The target is a (2Fe-2S)-binding protein from Paenibacillus, or possibly one domain of it. Its binding site is made mostly of loops, with a few strand residues, and mixes aromatic and aliphatic side chains with charges of both signs.

Target sequence: MKEYFVAKETEVSEGGVVTVQAGKRVITVFKINDEFYAMNNTCPHKGASLCEGKIDKERKIVRCPWHLWDWSVETGELEAYTKKRLPVYTVKVIDGDILLYTK

The starting design is a helical minibinder of 85 residues: QSEELRRRMLRYIRLLKKPGSEEEEYELYEKIKEKEGEDLADTVFYIVKKVKEGRMSREEIREVLRRNFPELSEEVIEELVREIL

In silico complex, binder last:
Amino acid sequence: MKEYFVAKETEVSEGGVVTVQAGKRVITVFKINDEFYAMNNTCPHKGASLCEGKIDKERKIVRCPWHLWDWSVETGELEAYTKKRLPVYTVKVIDGDILLYTK
Amino acid sequence: QSEELRRRMLRYIRLLKKPGSEEEEYELYEKIKEKEGEDLADTVFYIVKKVKEGRMSREEIREVLRRNFPELSEEVIEELVREIL
């Protein structure tokens, strides 16, 4: 398991987004309802950056900015189509640090 | 090209709206993907599945179609929306 520092918790506002280089992957971290969710930043459809997408806090989805596909930040699943999924990652807050964990 | 695309999309929407097992839906998806490519197959499958679950409004269907198929006229988009709903 590899650990990456994302940001100080106090630096990320509600609805805020931080992008992290984790090895060869670019991972985006969302703050939604005081919790943090992490997923691969690259939309699998056409390669759009999900950090630029719109967040729906109640549905816990990010909407791809190019083609408006909705991805669950919790599971990585394309909403209403469970056979499409992008990677999601564990996020923890330890001593005010937002930490990201990859396989 | 556009008229042919319209006809094919209407046909796939009708096929995907039929009730079926997950296995039958997956087989249909794979056939559409092989014939039309992943972009068309993914988009049509996504829209129909969201609509079956009641999670996509008429305006959202229009926007997804516009963004994924910019070559379609508004008239064709409205026809597709009517068929999807």

All structures and binding outcomes here are computed predictions, and none comes from an assay. Each mutant is made from the best design so far and compared with it, and mutations are always in the binder.

R67F, compared with the starting design, produces looser predicted binding. From helix 4, the binder's Arg67 hydrogen-bonds to the backbone of target Pro65 and Trp66, makes a backbone hydrogen bond with target His67, and rests against that histidine and target Leu68. The mutant cannot be placed reliably on the target, so its contacts are unknown. A phenyl ring has no hydrogen-bond donors, however, which is a likely cause. Arg67 stays.

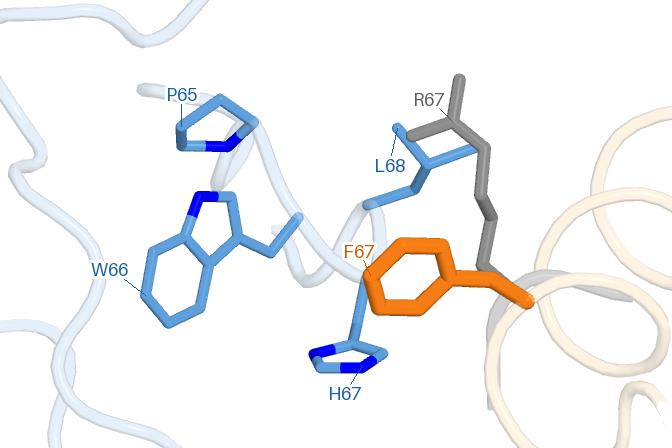
R67F laid onto the earlier design's pose, with the old side chain in gray, the new one in orange, and target Pro65, Trp66, His67 and Leu68 in blue. In every panel, a dashed line is a polar contact in that particular model; the text follows the consensus of the predictions, so the two can differ.

Together, E53K, E63I and N68M are predicted to leave the binder holding the target more tightly. In helix 4, Asn68 touches only target His67, whereas the longer, flexible Met68 also reaches target His45 and Lys46. Binder Ile63 gives up the glutamate's contact with target Leu68, and Lys53 in helix 3 only grazes target Ala80. The broader packing of methionine is a plausible source of the gain, but the mutations arrive as a group and none can take the credit alone. All three are carried forward.

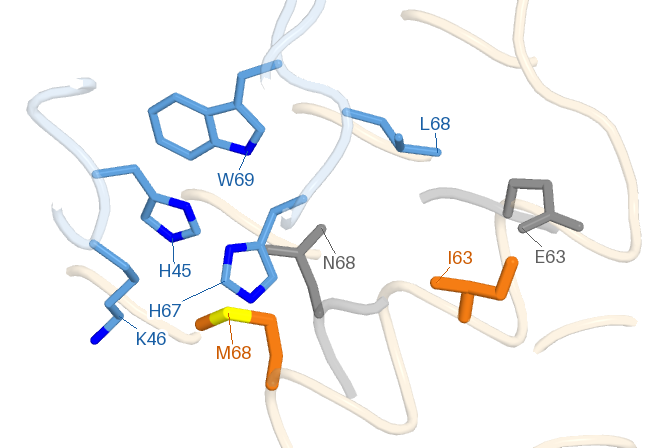
N68M and E63I, with target His45, Lys46, His67, Leu68 and Trp69.

Mutant E60D behaves as an improved binder in the prediction. Either acid at this helix 4 position forms a salt bridge with target Arg63 and lies against target Leu68, so the contacts do not explain the difference. Aspartate is one methylene shorter and may hold the same pairing with less flexibility to lose. Asp60 is kept.

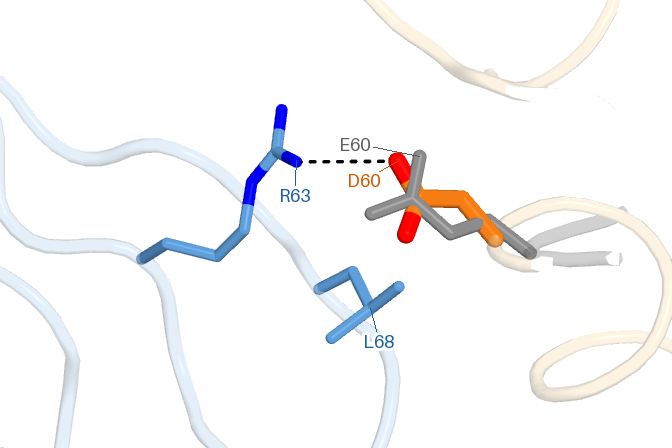
E60D beside target Arg63 and Leu68.

Against the best design so far, D39W produces much looser modelled binding. The binder's Asp39, in helix 3, forms a salt bridge with target Lys46. Tryptophan can lie along that lysine but cannot balance its charge, and its bulk appears to be a poor exchange for the ion pair. Asp39 stays.

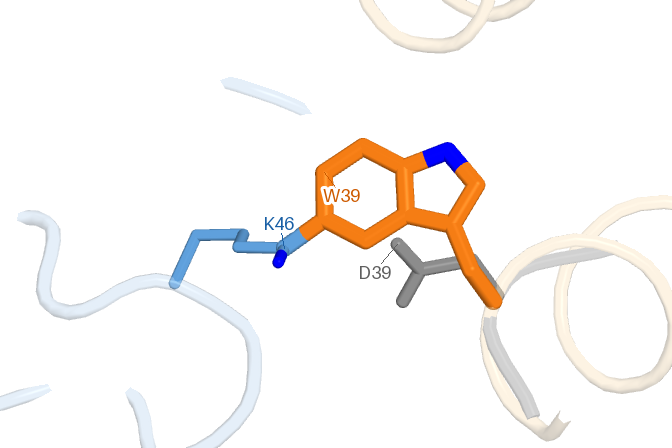
D39W beside target Lys46.

R55E is expected to leave the binder attached about as tightly as before. Arg55, in the loop between binder helices 3 and 4, sits close to the like charge of target Arg59. Glutamate turns this into a salt bridge and keeps the backbone hydrogen bond to target Arg63, but now lies near the negative target residues Asp70 and Glu79. In such a mixed patch, reversing a charge probably trades one repulsion for another. Arg55 is retained.

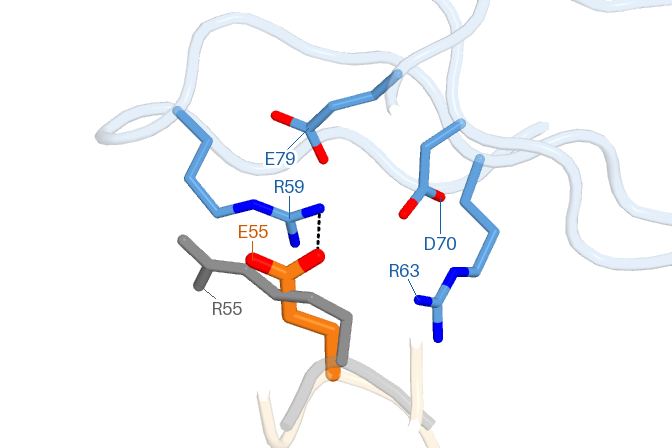
R55E among target Arg59, Arg63, Asp70 and Glu79.

The mutant combining D39E, Y46H, R67M and M68Q is computed to be a weaker binder. Binder Glu39 preserves the salt bridge to target Lys46. In helix 3, His46 still touches target Trp69 and Leu78 but lacks the tyrosine's hydrogen bonds to the backbone of target Leu68 and Asp70. Binder Met67 likewise loses the arginine's backbone bonds, while Gln68 hydrogen-bonds to target His67 and lets go of target His45. Any of these losses could contribute, and none of the mutations is kept.

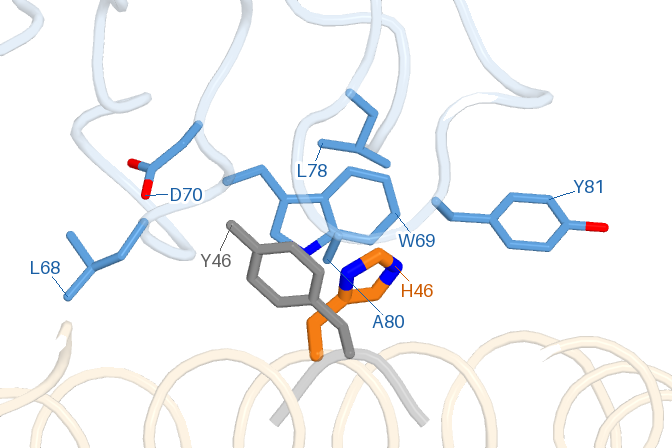
Y46H, with target Leu68, Trp69, Asp70, Leu78, Ala80 and Tyr81.

R67K produces looser predicted binding than the best design so far. Lysine keeps the positive charge and the hydrogen bond to the backbone of target Trp66, but loses the bond to target Pro65, and its packing shifts from target Trp66 to His67. This suggests that charge is not enough: arginine's broad guanidinium group can span neighbouring carbonyls more readily than a single amine can. Arg67 stays.

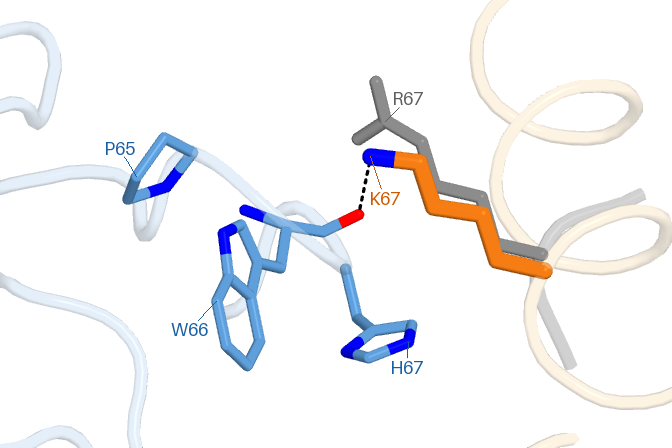
R67K near target Pro65, Trp66 and His67.

By prediction, M68E leaves the binder holding the target less tightly. The methionine's packing against target His45 and His67 gives way to a hydrogen bond with His45 and a salt bridge with target Lys46. These look attractive, but a carboxylate must shed water to enter an interface, and the new bonds may not repay that cost along with the lost packing. Met68 stays.

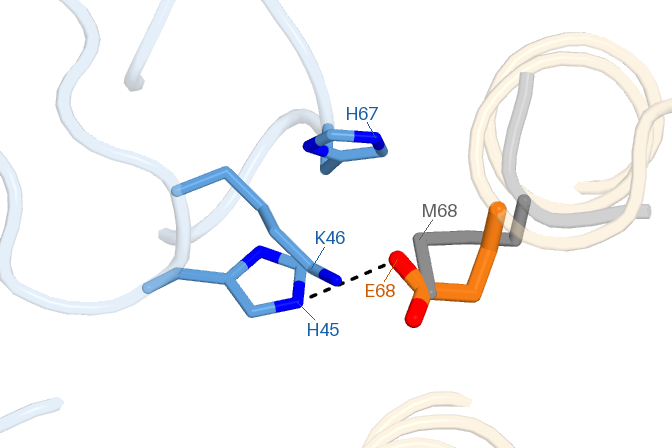
M68E near target His45, Lys46 and His67.

Mutant Y46L is modelled as a greatly improved binder. Leucine maintains the nonpolar contact with target Trp69 and Leu78, although it cannot make the tyrosine's hydrogen bonds to the target backbone. New contacts appear elsewhere: in helix 2, Tyr26 bonds to the backbone of target Thr82 and Glu30 to target Tyr81, while Lys49 in helix 3 meets target Ala80. In this sequence, the smaller side chain may let the binder settle more closely against that target loop. Leu46 is carried forward.

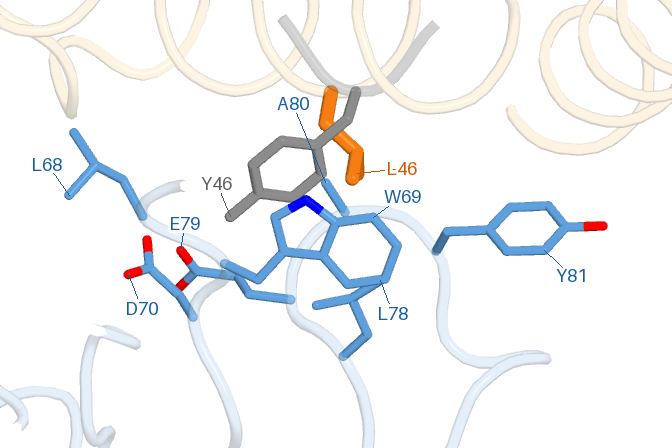
Y46L, with target Leu68 to Asp70 and Leu78 to Tyr81.

Compared with this new best design, M68Q gives looser computed binding. Glutamine is similar in length to methionine and still touches target His67, but the contact with target His45 disappears. As with glutamate, a polar end seems less suited to lying against these rings than methionine's thioether. Met68 is retained.

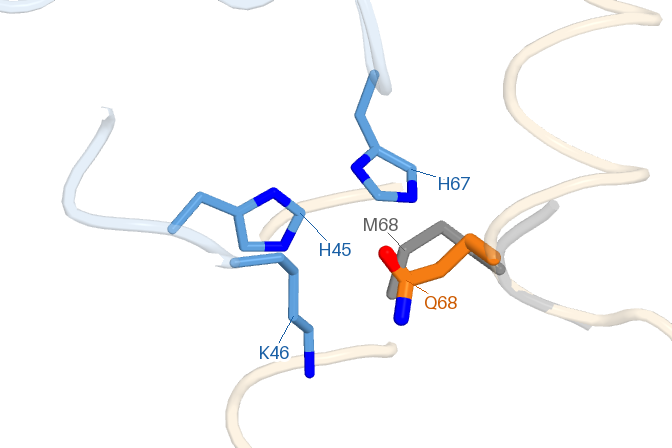
M68Q near target His45, Lys46 and His67.

K49Y, R67V and M68Y together are predicted to leave the binder far less tightly bound. No dependable arrangement of the complex emerges, so only what is removed can be described: binder Lys49 against target Ala80, Arg67 bonded to the target backbone, and Met68 against the target histidines. Earlier single mutants make the changes at binder positions 67 and 68 reasonable suspects, while the effect of K49Y is unknown. The set is dropped.

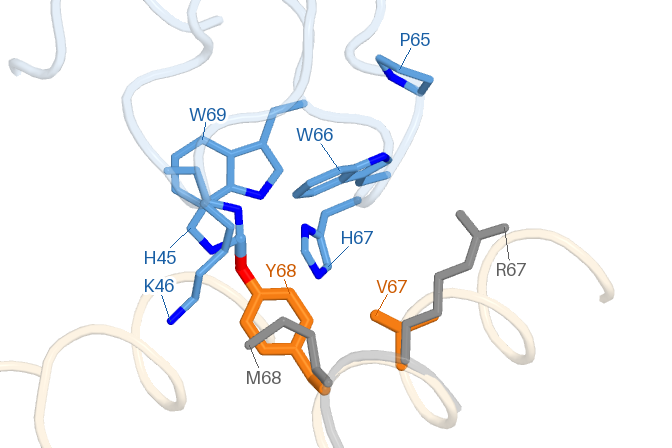
M68Y and R67V, with target His45, Lys46, Pro65, Trp66, His67 and Trp69.

The mutant carrying F45W, L46Y and V64M behaves as a severely compromised binder in the prediction. Phe45 in helix 3 rests on target Tyr81, which the larger tryptophan hardly reaches. In helix 4, Met64 keeps the valine's contact with target Leu68 but not with target His67. Binder Tyr46 regains a hydrogen bond to the backbone of target Asp70, yet helix 2 loses contacts with target Tyr81 and Thr82. Enlarging all three side chains at once may disturb how the binder sits. None is kept.

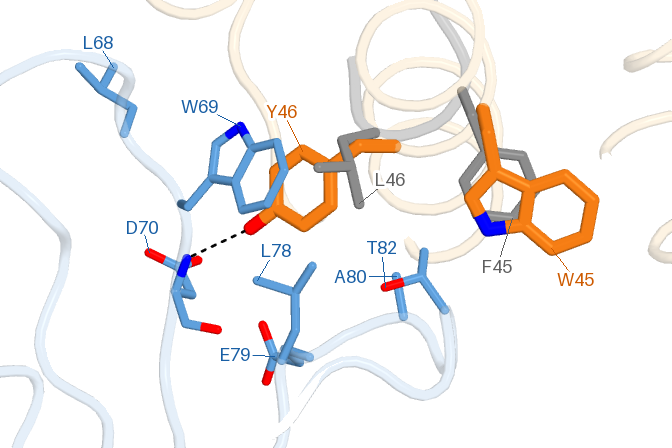
L46Y and F45W, with target residues including Trp69, Asp70, Leu78, Ala80 and Thr82.

R67K, now made in the design containing Leu46, again produces looser predicted binding. Lysine bonds to the backbone of target Trp66 and leans on target His67, but misses target Pro65. Seeing the same loss in a different background strengthens the inference that arginine's shape matters here. Arg67 stays.

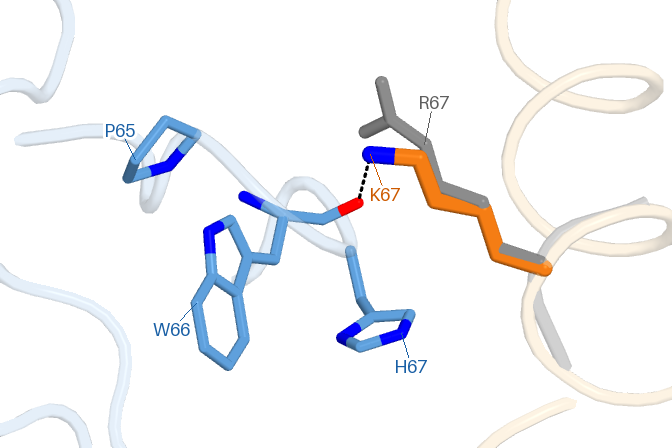
R67K alongside target Pro65, Trp66 and His67.

E38Q, F45D and R55I are expected to leave the binder gripping the target less tightly. Gln38 in helix 3 loses the glutamate's salt bridge to target Lys84. Binder Asp45 touches and hydrogen-bonds to target Tyr81 but offers it no aromatic face, and Ile55 lies against target Arg59 and Glu79 with its backbone bond to target Arg63 intact. The contacts that appeared with Y46L also vanish, perhaps because the phenylalanine helps support them, though this mutant cannot separate the causes. The mutations are discarded.

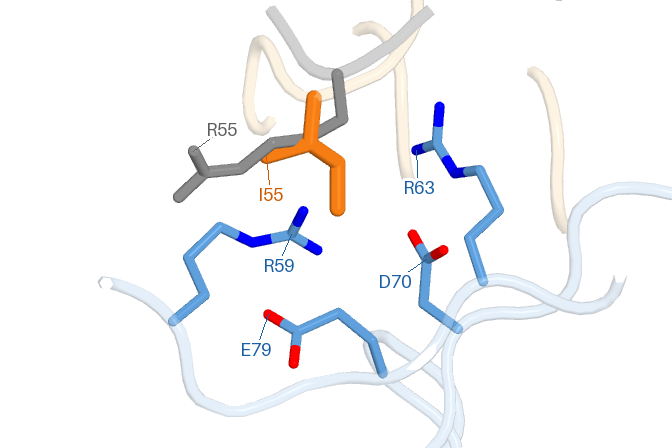
R55I among target Arg59, Arg63, Asp70 and Glu79.

Mutant E27R is modelled as a binder roughly equivalent to the best design so far. Neither glutamate nor arginine at this helix 2 position makes a lasting contact with the target, which probably explains why even a charge reversal matters little. Glu27 is retained.

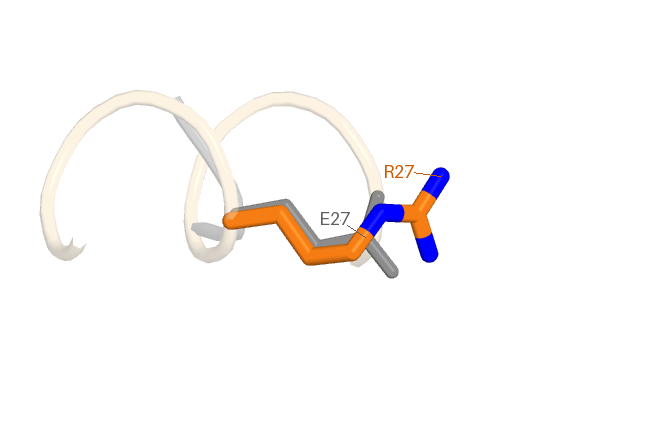
E27R, with no target residue close enough to be drawn.

A41G, L46Y, K50M and M56Y, compared with the best design so far, produce tighter predicted binding. In the binder's loop, Met56 only brushes target Arg63 and Leu68, whereas Tyr56 lies against both and hydrogen-bonds to the backbone of Leu68. In helix 3, Lys50 bonds to that same backbone but sits near the positive target Arg63; Met50 removes this repulsion and rests on target Asp70 and Glu79. Binder Tyr46 packs against target Trp69, Leu78 and Glu79 and bonds to the backbone of Asp70 and Glu79. Position 41 in helix 3 has no persistent target contact before or after.

Elsewhere, binder Lys53 gains a salt bridge with target Glu79, while the bridges to target Lys84 are lost. Tyrosine at binder position 46 fared much worse than leucine earlier, so either its new neighbours suit it or the other mutations outweigh its cost. All four are carried forward.

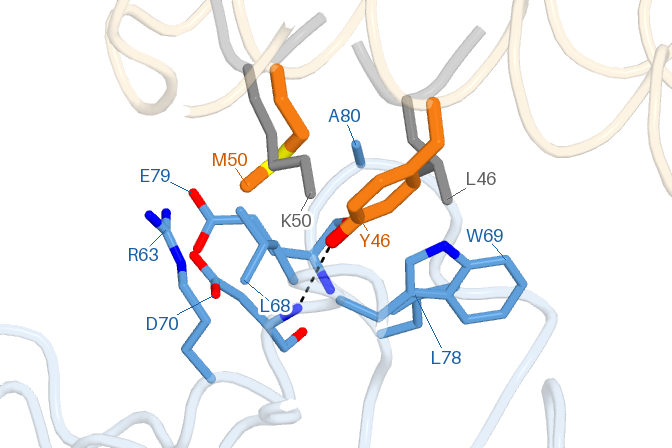
L46Y and K50M, with target Arg63, Leu68 to Asp70 and Leu78 to Ala80.

E25L, M50R, R55K and R67K are computed to leave the binder holding on far less tightly. Position 25 in helix 2 stays out of steady contact. Binder Arg50 forms salt bridges with target Asp70 and Glu79 but approaches the positive target Arg59 and Arg63. Binder Lys55 lacks the arginine's bridge to target Glu79, and Lys67 touches target Trp66 and His67 without bonding to the backbone. R67K is unfavorable by itself in earlier designs, and the others may add to the damage. The set is rejected.

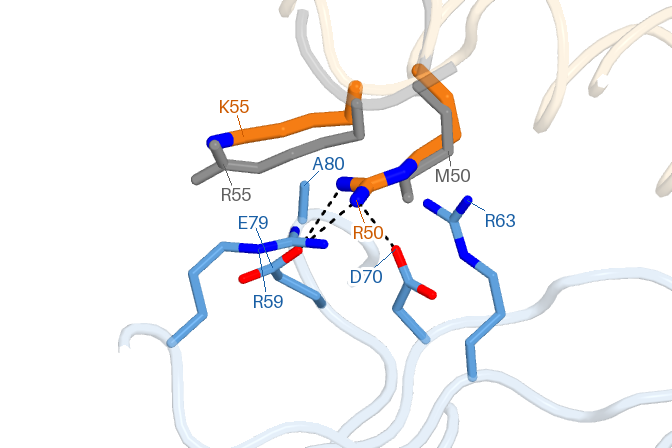
M50R and R55K, with target Arg59, Arg63, Asp70, Glu79 and Ala80.

The mutant with Y26D, E27R and M50R behaves as a weaker binder in the prediction. Binder Tyr26 spreads across target Ala80, Tyr81 and Lys83 and bonds to the backbone of target Thr82; aspartate replaces all this with a salt bridge to Lys83. Binder Arg27 makes no stable contact, and Arg50 again meets both attracting and repelling charges. New salt bridges apparently fail to make up for lost packing, although the blame cannot be assigned to one mutation. None is adopted.

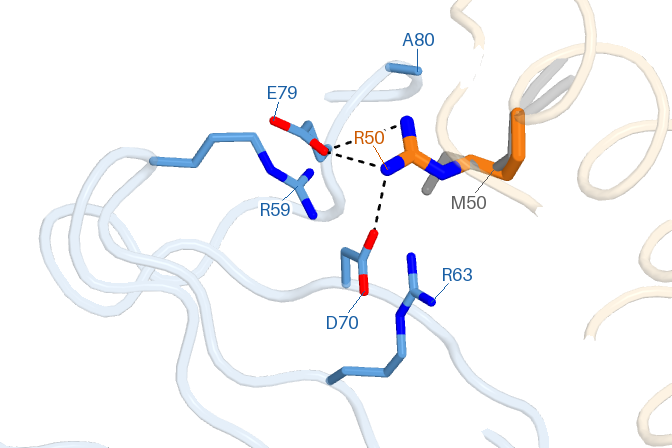
M50R among target Arg59, Arg63, Asp70, Glu79 and Ala80.

The best design overall carries A41G, K50M, E53K, M56Y, E60D, E63I and N68M, with position 46 back at its original tyrosine. It is predicted to bind far better than the starting design, through a confidently modelled interface.

Final sequence: QSEELRRRMLRYIRLLKKPGSEEEEYELYEKIKEKEGEDLGDTVFYIVKMVKKGRYSREDIRIVLRRMFPELSEEVIEELVREIL

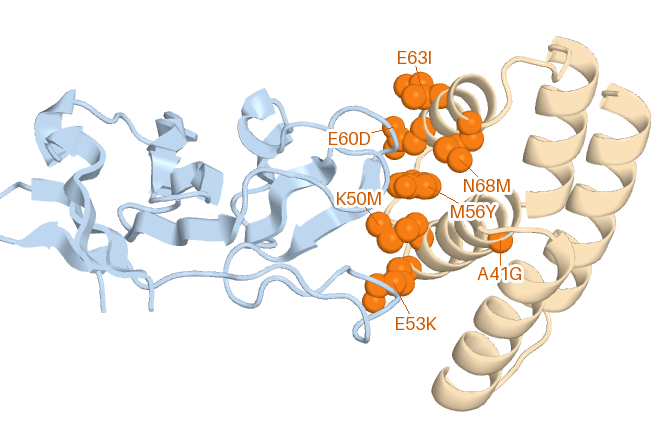
The whole final complex, with the target in pale blue, the binder in pale orange and the side chains that differ from the start as orange spheres.

For this target, the predictions favor a binder that combines hydrogen bonds to exposed backbone with broad packing. The clearest preferences are arginine at binder position 67 for the backbone of target Pro65 and Trp66, methionine at 68 for target His45 and His67, an acid at 39 for target Lys46, and aspartate over glutamate at 60 for target Arg63. Binder position 46 calls for a hydrophobic side chain against target Trp69 and Leu78: leucine is strongly favored in the only direct comparison, while tyrosine serves alongside Met50 and Tyr56. With evidence only from combined mutations, the predictions also favor aromatic rings at binder positions 26 and 45 around target Tyr81, tyrosine at 56 against target Arg63 and Leu68, and uncharged methionine at 50.

They argue against replacing binder Arg67, even with lysine, against polar side chains at 68, and against trading the acid at 39 for a bulky ring. Arginine at binder position 50 appears only in poorer mutants, and charge reversals at 27 and 55 bring no clear gain. A new salt bridge is worth little in these predictions when it displaces good packing or brings a like charge close by.